# Editing a minibinder against a DUF6935 domain-containing protein

The target was a DUF6935 domain-containing protein, or possibly one domain of it. Its binding site spanned helices, strands and loops, mixing aromatic side chains with charged ones.

Target sequence: MNLSEFKKLWDKLGTTEEGAIKCYIIGAIEYVNGNDDGEKMCAMTIPKNYLNKKGLLGPSEKYLLTHMKEQPDTPKSYLGGTPENDYAYSYDNDLVVLENKSQRGEKSSKLFIQSGGKDFPTPVRLRKNKHGYWKLFSTGSIATGVKETEDDDF

Starting minibinder, 67 residues: GFFFFFSEKELYRIVLKLKEMSKDEIKKYLKGKSKKEALVILIYYSAVLEDNSDKAESLLRYFFDND

Structure prediction before any mutation:
Amino acid sequence: MNLSEFKKLWDKLGTTEEGAIKCYIIGAIEYVNGNDDGEKMCAMTIPKNYLNKKGLLGPSEKYLLTHMKEQPDTPKSYLGGTPENDYAYSYDNDLVVLENKSQRGEKSSKLFIQSGGKDFPTPVRLRKNKHGYWKLFSTGSIATGVKETEDDDF
Amino acid sequence: GFFFFFSEKELYRIVLKLKEMSKDEIKKYLKGKSKKEALVILIYYSAVLEDNSDKAESLLRYFFDND
């Protein structure tokens, strides 16, 4: 996915909490798959005041991406990846939101999303900006590692 | 994953201790760790603490946004 295609996706999805989180995860998957534009994709989903002078991720968010690149199954686990399917994912998959754990406000929300590779849900905090886009102001939990892929020893 | 330096049991025990600490106490604790160890602790902390997610994010920025 190139950055132009991602911007169209962000314009469509970034108006909901789960859509904004999905866009961050797509940017993270692009990054771990070797697309350097993945950092810019993630940056679009982050509040502007957390970005550096060039409009890119600051060091803490960049460390999260480099950590995920060492364990690339982590972001894939939110879009269909599990140990059983070798973390096979699709951008057509939706996040699994645990609605009974989540709190949705008009301009501030905390969602819990399900990873296919963890035993605990992933909390993500968001705020809606003045243009109607939801921005992630907590991303650290997304980067927690996942279980290793299972090989069938047949 | 986050198990390179710690077992999951160790990480959970560390995070429970950090939950009872002030930001300054957590900063002192993490200064004794490598940057990778601190990252793994803080991302796990942010994942399991519902009431202190702002605290965890603030600490991530403190340790990693200040070169």
């Amino acid at each position: 996915m190139n950055l132009s295609e991602f911007k169209k996706l962000w314009d469509k999805l970034g108006t909901t909490e789960e859509g904004a989180i999905k866009c961050y995860i797509i940017g993270a998957i692009e990054y771990v798959n070797g697309n350097d534009d993945g950092e810019k994709m993630c940056a679009m989903t982050i509040p502007k005041n957390y970005l550096n002078k060039k409009g890119l991720l600051g060091p803490s968010e960049k460390y999260l991406l480099t950590h995920m690149k060492e364990q690339p199954d982590t972001p894939k686990s939110y879009l269909g990846g599990t140990p059983e399917n070798d973390y096979a994912y699709s951008y057509d998959n939706d996040l699994v939101v645990l609605e009974n754990k989540s709190q949705r406000g008009e301009k501030s929300s905390k969602l819990f999303i399900q990873s296919g590779g963890k035993d605990f849900p992933t909390p993500v905090r968001l705020r809606k900006n003045k243009h109607g886009y939801w921005k992630l102001f907590s991303t650290g939990s997304i980067a927690t590692g996942v279980k290793e892929t299972e090989d069938d020893d047949f | 994953g986050f198990f390179f330096f710690f077992s999951e049991k160790e990480l959970y025990r560390i995070v429970l201790k950090l939950k009872e600490m002030s930001k300054d106490e957590i900063k002192k604790y993490l200064k004794g760790k490598s940057k990778k160890e601190a990252l793994v602790i803080l991302i796990y902390y942010s994942a399991v603490l519902e009431d202190n997610s702002d605290k965890a994010e603030s600490l991530l920025r403190y340790f990693f946004d200040n070169d």

The binder met this site mainly with its third and fourth helices. All structures and binding outcomes here were predicted by a model, not measured. Each design was compared with the parent sequence, the best one up to that point.

Design 1. F2D + E50P changed two loop residues. F2 had rested on target G145, while E50 touched target F112 and made a backbone hydrogen bond to K110. In this model, the pair appeared to leave the binder better at binding, and both edits were kept. D2 hydrogen-bonded to target H67 and the G145 backbone, P50 lay against target F112 and P123, and binder D51 gained a salt bridge to target K110. Either the new polar contacts or a stiffer loop could have helped.

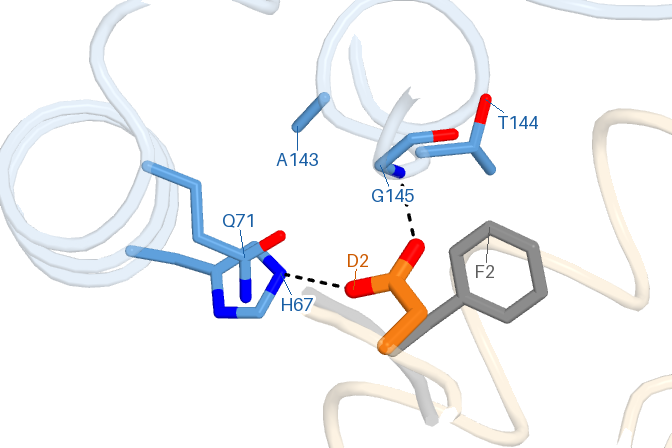
F2D near target H67, Q71 and G145, with the old side chain gray, the new one orange and target residues blue. In every panel, a dashed line is a polar contact in that particular model; the text counts only contacts that most of the models share.

Design 2. E57M replaced a fourth-helix glutamate that sat near another negative charge, target E61. The predicted binding verdict was favorable, and M57 joined the parent sequence. It nestled against target S138, probably relieving the repulsion while still filling the space.

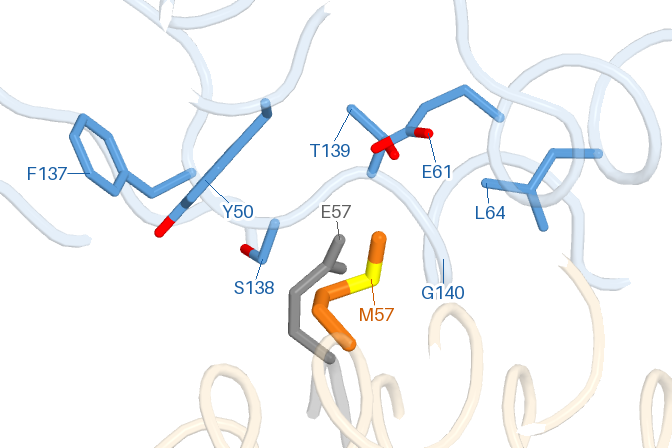
E57M beside target E61 and S138.

Design 3. M57K + D67Y altered that methionine on target S138 and the binder's last residue, which hydrogen-bonded to target Y63. What the pair produced was far weaker predicted binding, and it was dropped. The model could not place the binder reliably, leaving no contacts to show which edit was responsible.

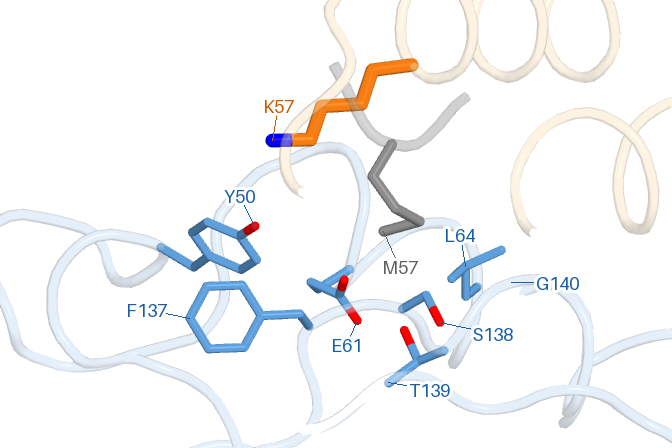
M57K with target E61, L64 and S138.

Design 4. G1S changed the binder's first residue, which only grazed target Q71. When it was introduced into the parent sequence, predicted binding held about steady, and the edit was not kept. Serine also just brushed Q71, apparently adding little at this edge of the site.

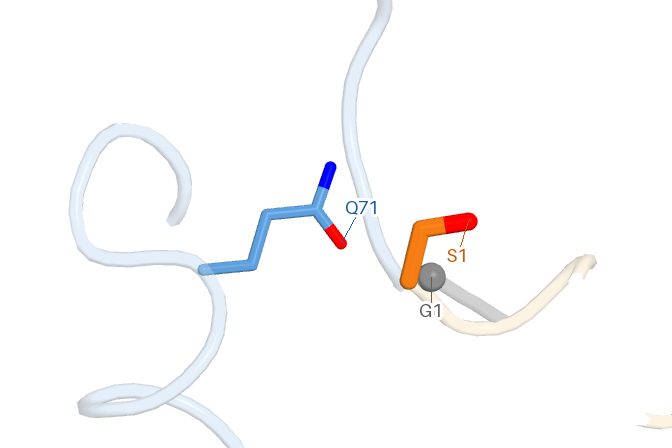
G1S next to target Q71.

Design 5. D2Q + S53D edited the loop aspartate touching target H67, T144 and G145, and a fourth-helix serine skimming target R125 and S138. The modelled hold was looser, so the parent sequence stayed. D53 formed salt bridges with target K110 and R125, but binder D51 lost its own to K110, and Q2 found no lasting partner. The losses may have outweighed the gains.

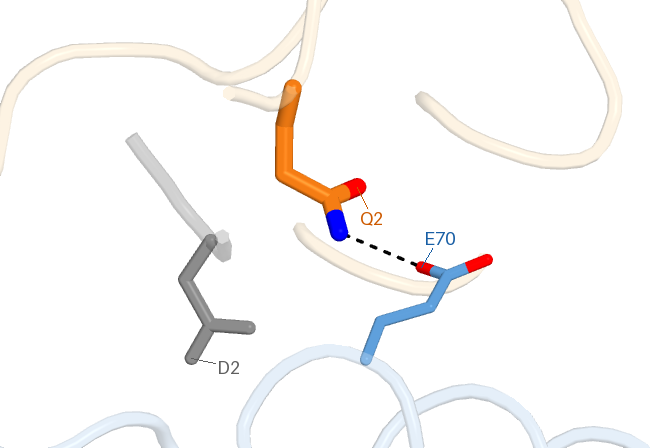
D2Q with target E70, the old binder overlaid on the new pose.

Design 6. A47M + R61H changed a third-helix alanine on target S141 and a fourth-helix arginine on target Y50. In this model, the binder appeared no better or worse at binding, and neither edit was retained. H61 stayed on Y50, and M47 extended its reach to target K118, F120 and T144. Binder Y44 and S46 lost packing, however, so contacts may simply have been traded.

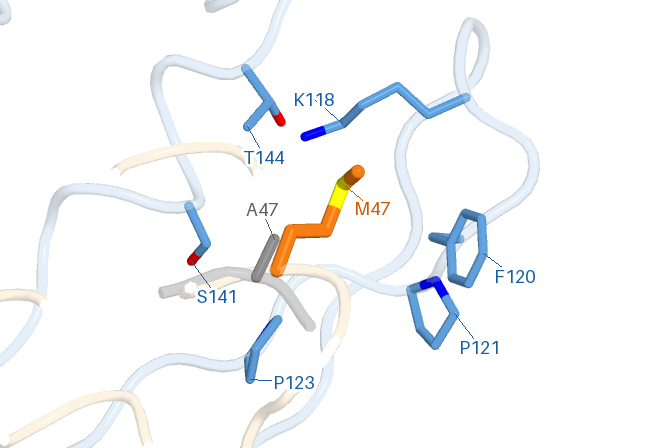
A47M among target K118, F120, S141 and T144.

Design 7. L39N + P50E replaced a third-helix leucine against target H67 and the loop proline against target F112 and P123. The computed verdict was strongly unfavorable, and both were discarded. No dependable bound arrangement emerged. Since the starting binder had docked with E50, losing the leucine was a plausible cause, though the edits were not tested separately.

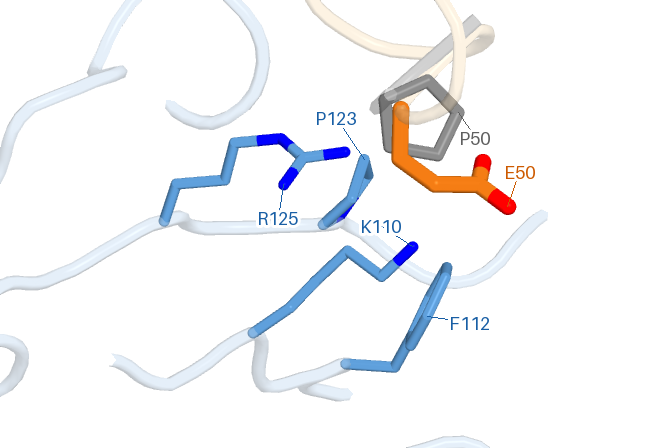
P50E near target K110, F112 and P123.

Design 8. G1S + V15L combined the terminal edit near target Q71 with one in the first helix, where V15 had no regular target contact. Together they produced tighter predicted binding and were carried forward. S1 still only grazed Q71 and L15 stayed off the interface, while binder Y44 gained contact with target T144. G1S alone had been neutral, which pointed to V15L, perhaps acting through better packing within the binder.

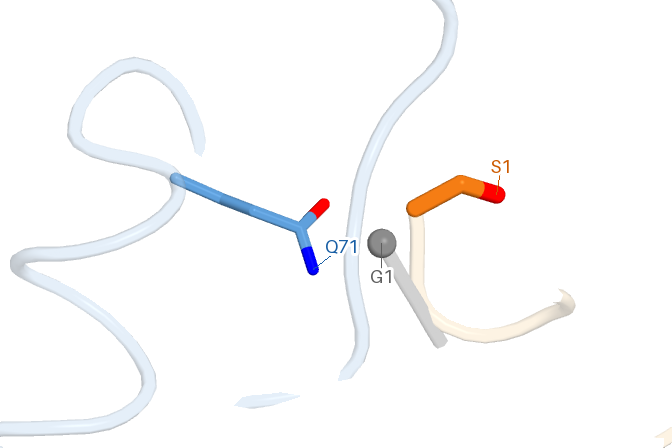
G1S alongside target Q71.

Design 9. D51E + F64Y changed the loop aspartate paired with target K110 and a fourth-helix ring lying on target S60 and Y63. With these in the parent sequence, predicted binding declined sharply, and they were dropped. E51 scarcely met K110, whereas Y64 kept the ring's contacts and added target P59. The lost salt bridge was one possible cause and a poorly accommodated tyrosine hydroxyl another.

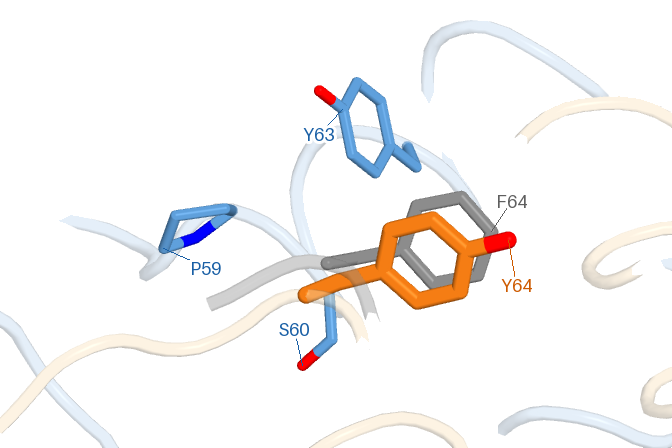
F64Y with target P59, S60 and Y63.

Design 10. K36G + L39V shortened two third-helix residues, the lysine brushing target E70 and the leucine resting on target H67. The effect was a looser predicted hold, so neither was kept. V39 leaned on target Y63 instead, which G36 hardly reached. Glycine and valine both suit helices less well than the residues they replaced, which may have compounded the loss of reach.

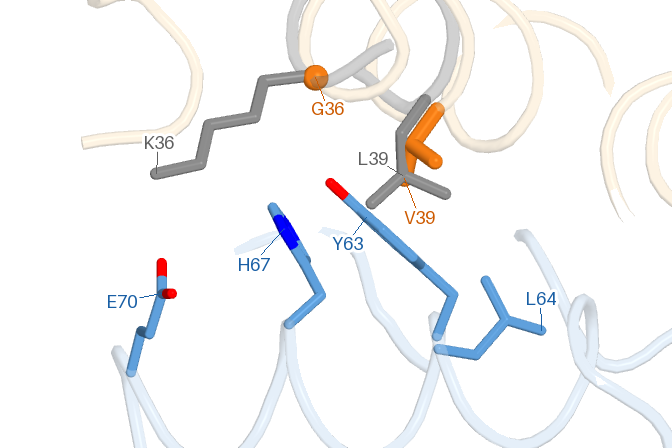
L39V and K36G near target Y63, H67 and E70.

Design 11. D54E lengthened a fourth-helix acid that formed a salt bridge with target R125. In this model, it appeared to make the binder better at binding, and it entered the parent sequence. E54 lay against both R125 and target F137, without the salt bridge. Its extra methylene seemingly bought packing worth more than that charge pair.

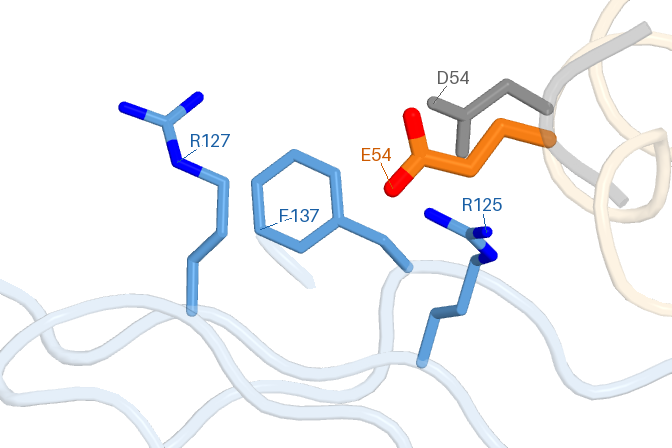
D54E beside target R125, R127 and F137.

Design 12. Y44S swapped a third-helix tyrosine on target T144 for serine. The predicted verdict was heavily unfavorable, and tyrosine stayed. S44 hardly reached T144, and binder D2 lost a hydrogen bond to target Q71. The large ring probably filled space and helped position the binder's N-terminal loop.

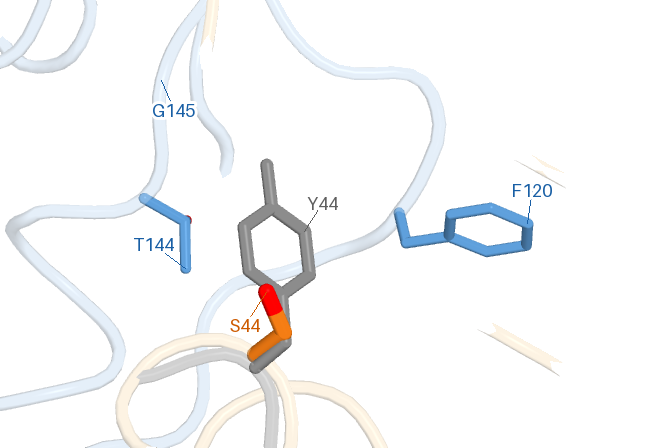
Y44S with target F120, T144 and G145.

Design 13. F64L put leucine in place of the fourth-helix ring against target S60 and Y63. What this produced was much weaker modelled binding, and it was rejected. The binder's placement became uncertain, suggesting that this spot needed the broad, flat face of phenylalanine and that hydrophobicity alone was insufficient.

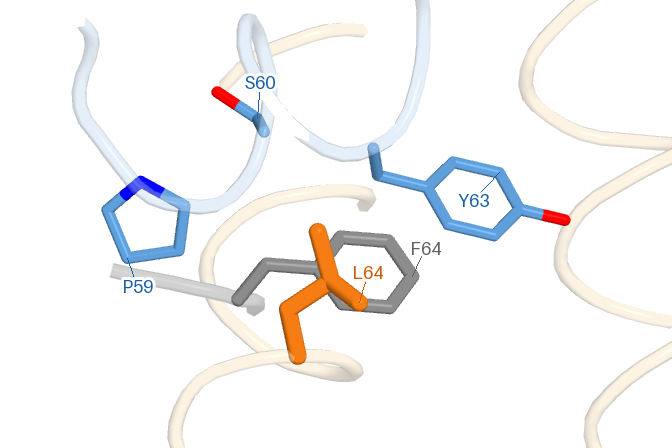
F64L near target P59, S60 and Y63.

Design 14. P50Q replaced the loop proline on target F112 and P123. When it was introduced, predicted binding declined, so proline remained. Q50 kept both partners and added packing and a backbone hydrogen bond to target K110. The contacts did not explain the decline, but proline's rigid ring may have held the loop in a useful shape.

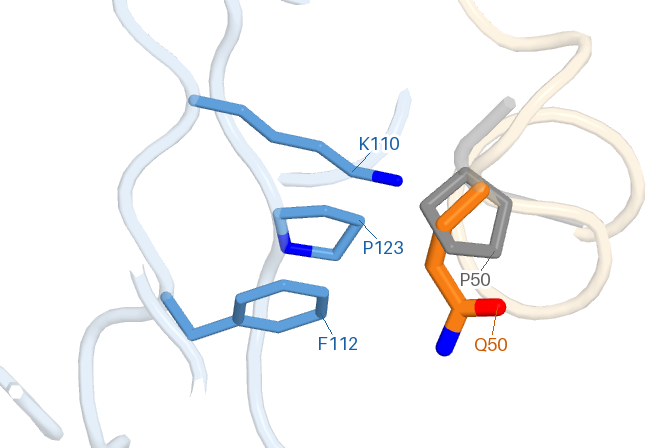
P50Q beside target K110, F112 and P123.

Design 15. L39S changed the third-helix leucine that now spanned target Y63 and H67. The computed hold was far looser, and the edit was set aside. S39 touched only Y63. Consistent with the designs carrying asparagine or valine here, the position seemed to need a nonpolar side chain long enough to reach H67.

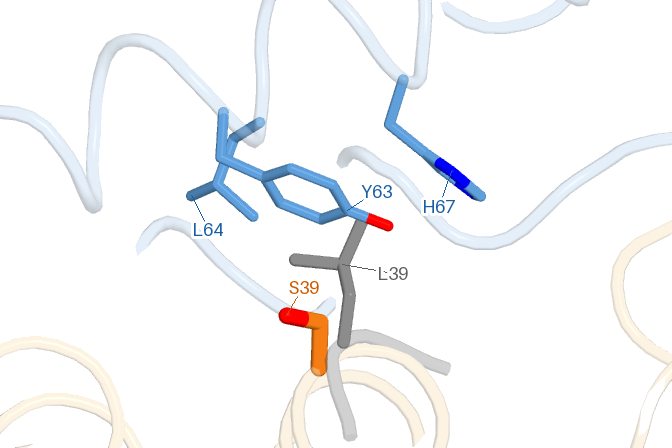
L39S with target Y63, L64 and H67.

Design 16. R61F replaced the fourth-helix arginine lying along target Y50. In this model, it appeared to leave the binder much worse at binding, and it was not kept. F61 touched target Y50 and S60, while binder S46 lost its packing on target G140, shifts that hardly explained so large a drop. Histidine had been tolerated alongside A47M, so this position may prefer some polarity.

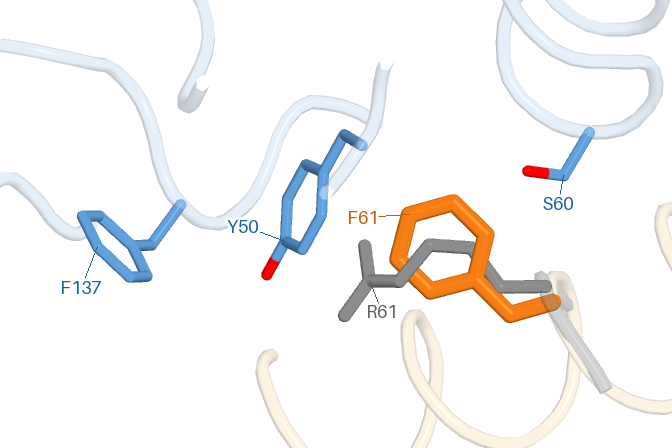
R61F near target Y50, S60 and F137.

The best sequence overall was design 11, carrying G1S + F2D + V15L + E50P + D54E + E57M. It was predicted to bind far better than the start, with a confidently modelled interface.

Final sequence: SDFFFFSEKELYRILLKLKEMSKDEIKKYLKGKSKKEALVILIYYSAVLPDNSEKAMSLLRYFFDND

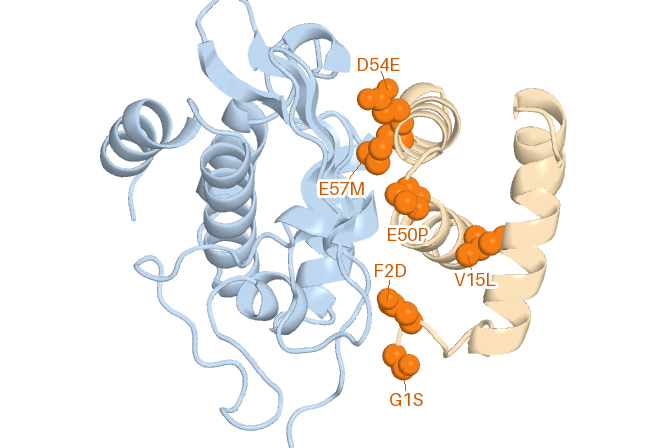
The final complex, with the target pale blue, the binder pale orange and side chains that differ from the start as orange spheres.

For this target, the predictions favored substantial packing residues on the binder's helices: L39 against target Y63 and H67, Y44 against target T144, and F64 against target S60 and Y63. They also favored uncharged M57 near target E61, and E54 reaching target R125 and F137. In the binder's loops, the preferred combination was D2 hydrogen-bonding to target H67 and G145, rigid P50 over target F112 and P123, and D51 paired with target K110 and R125. Binder L15 seemed to help from outside the interface.

The predictions argued against shrinking binder positions 39, 44 or 64, giving up the proline at 50, or placing phenylalanine at 61. Less certainly, they discouraged either charge at 57 and longer replacements for D2 or D51. Extra contacts alone did not reliably improve predicted binding.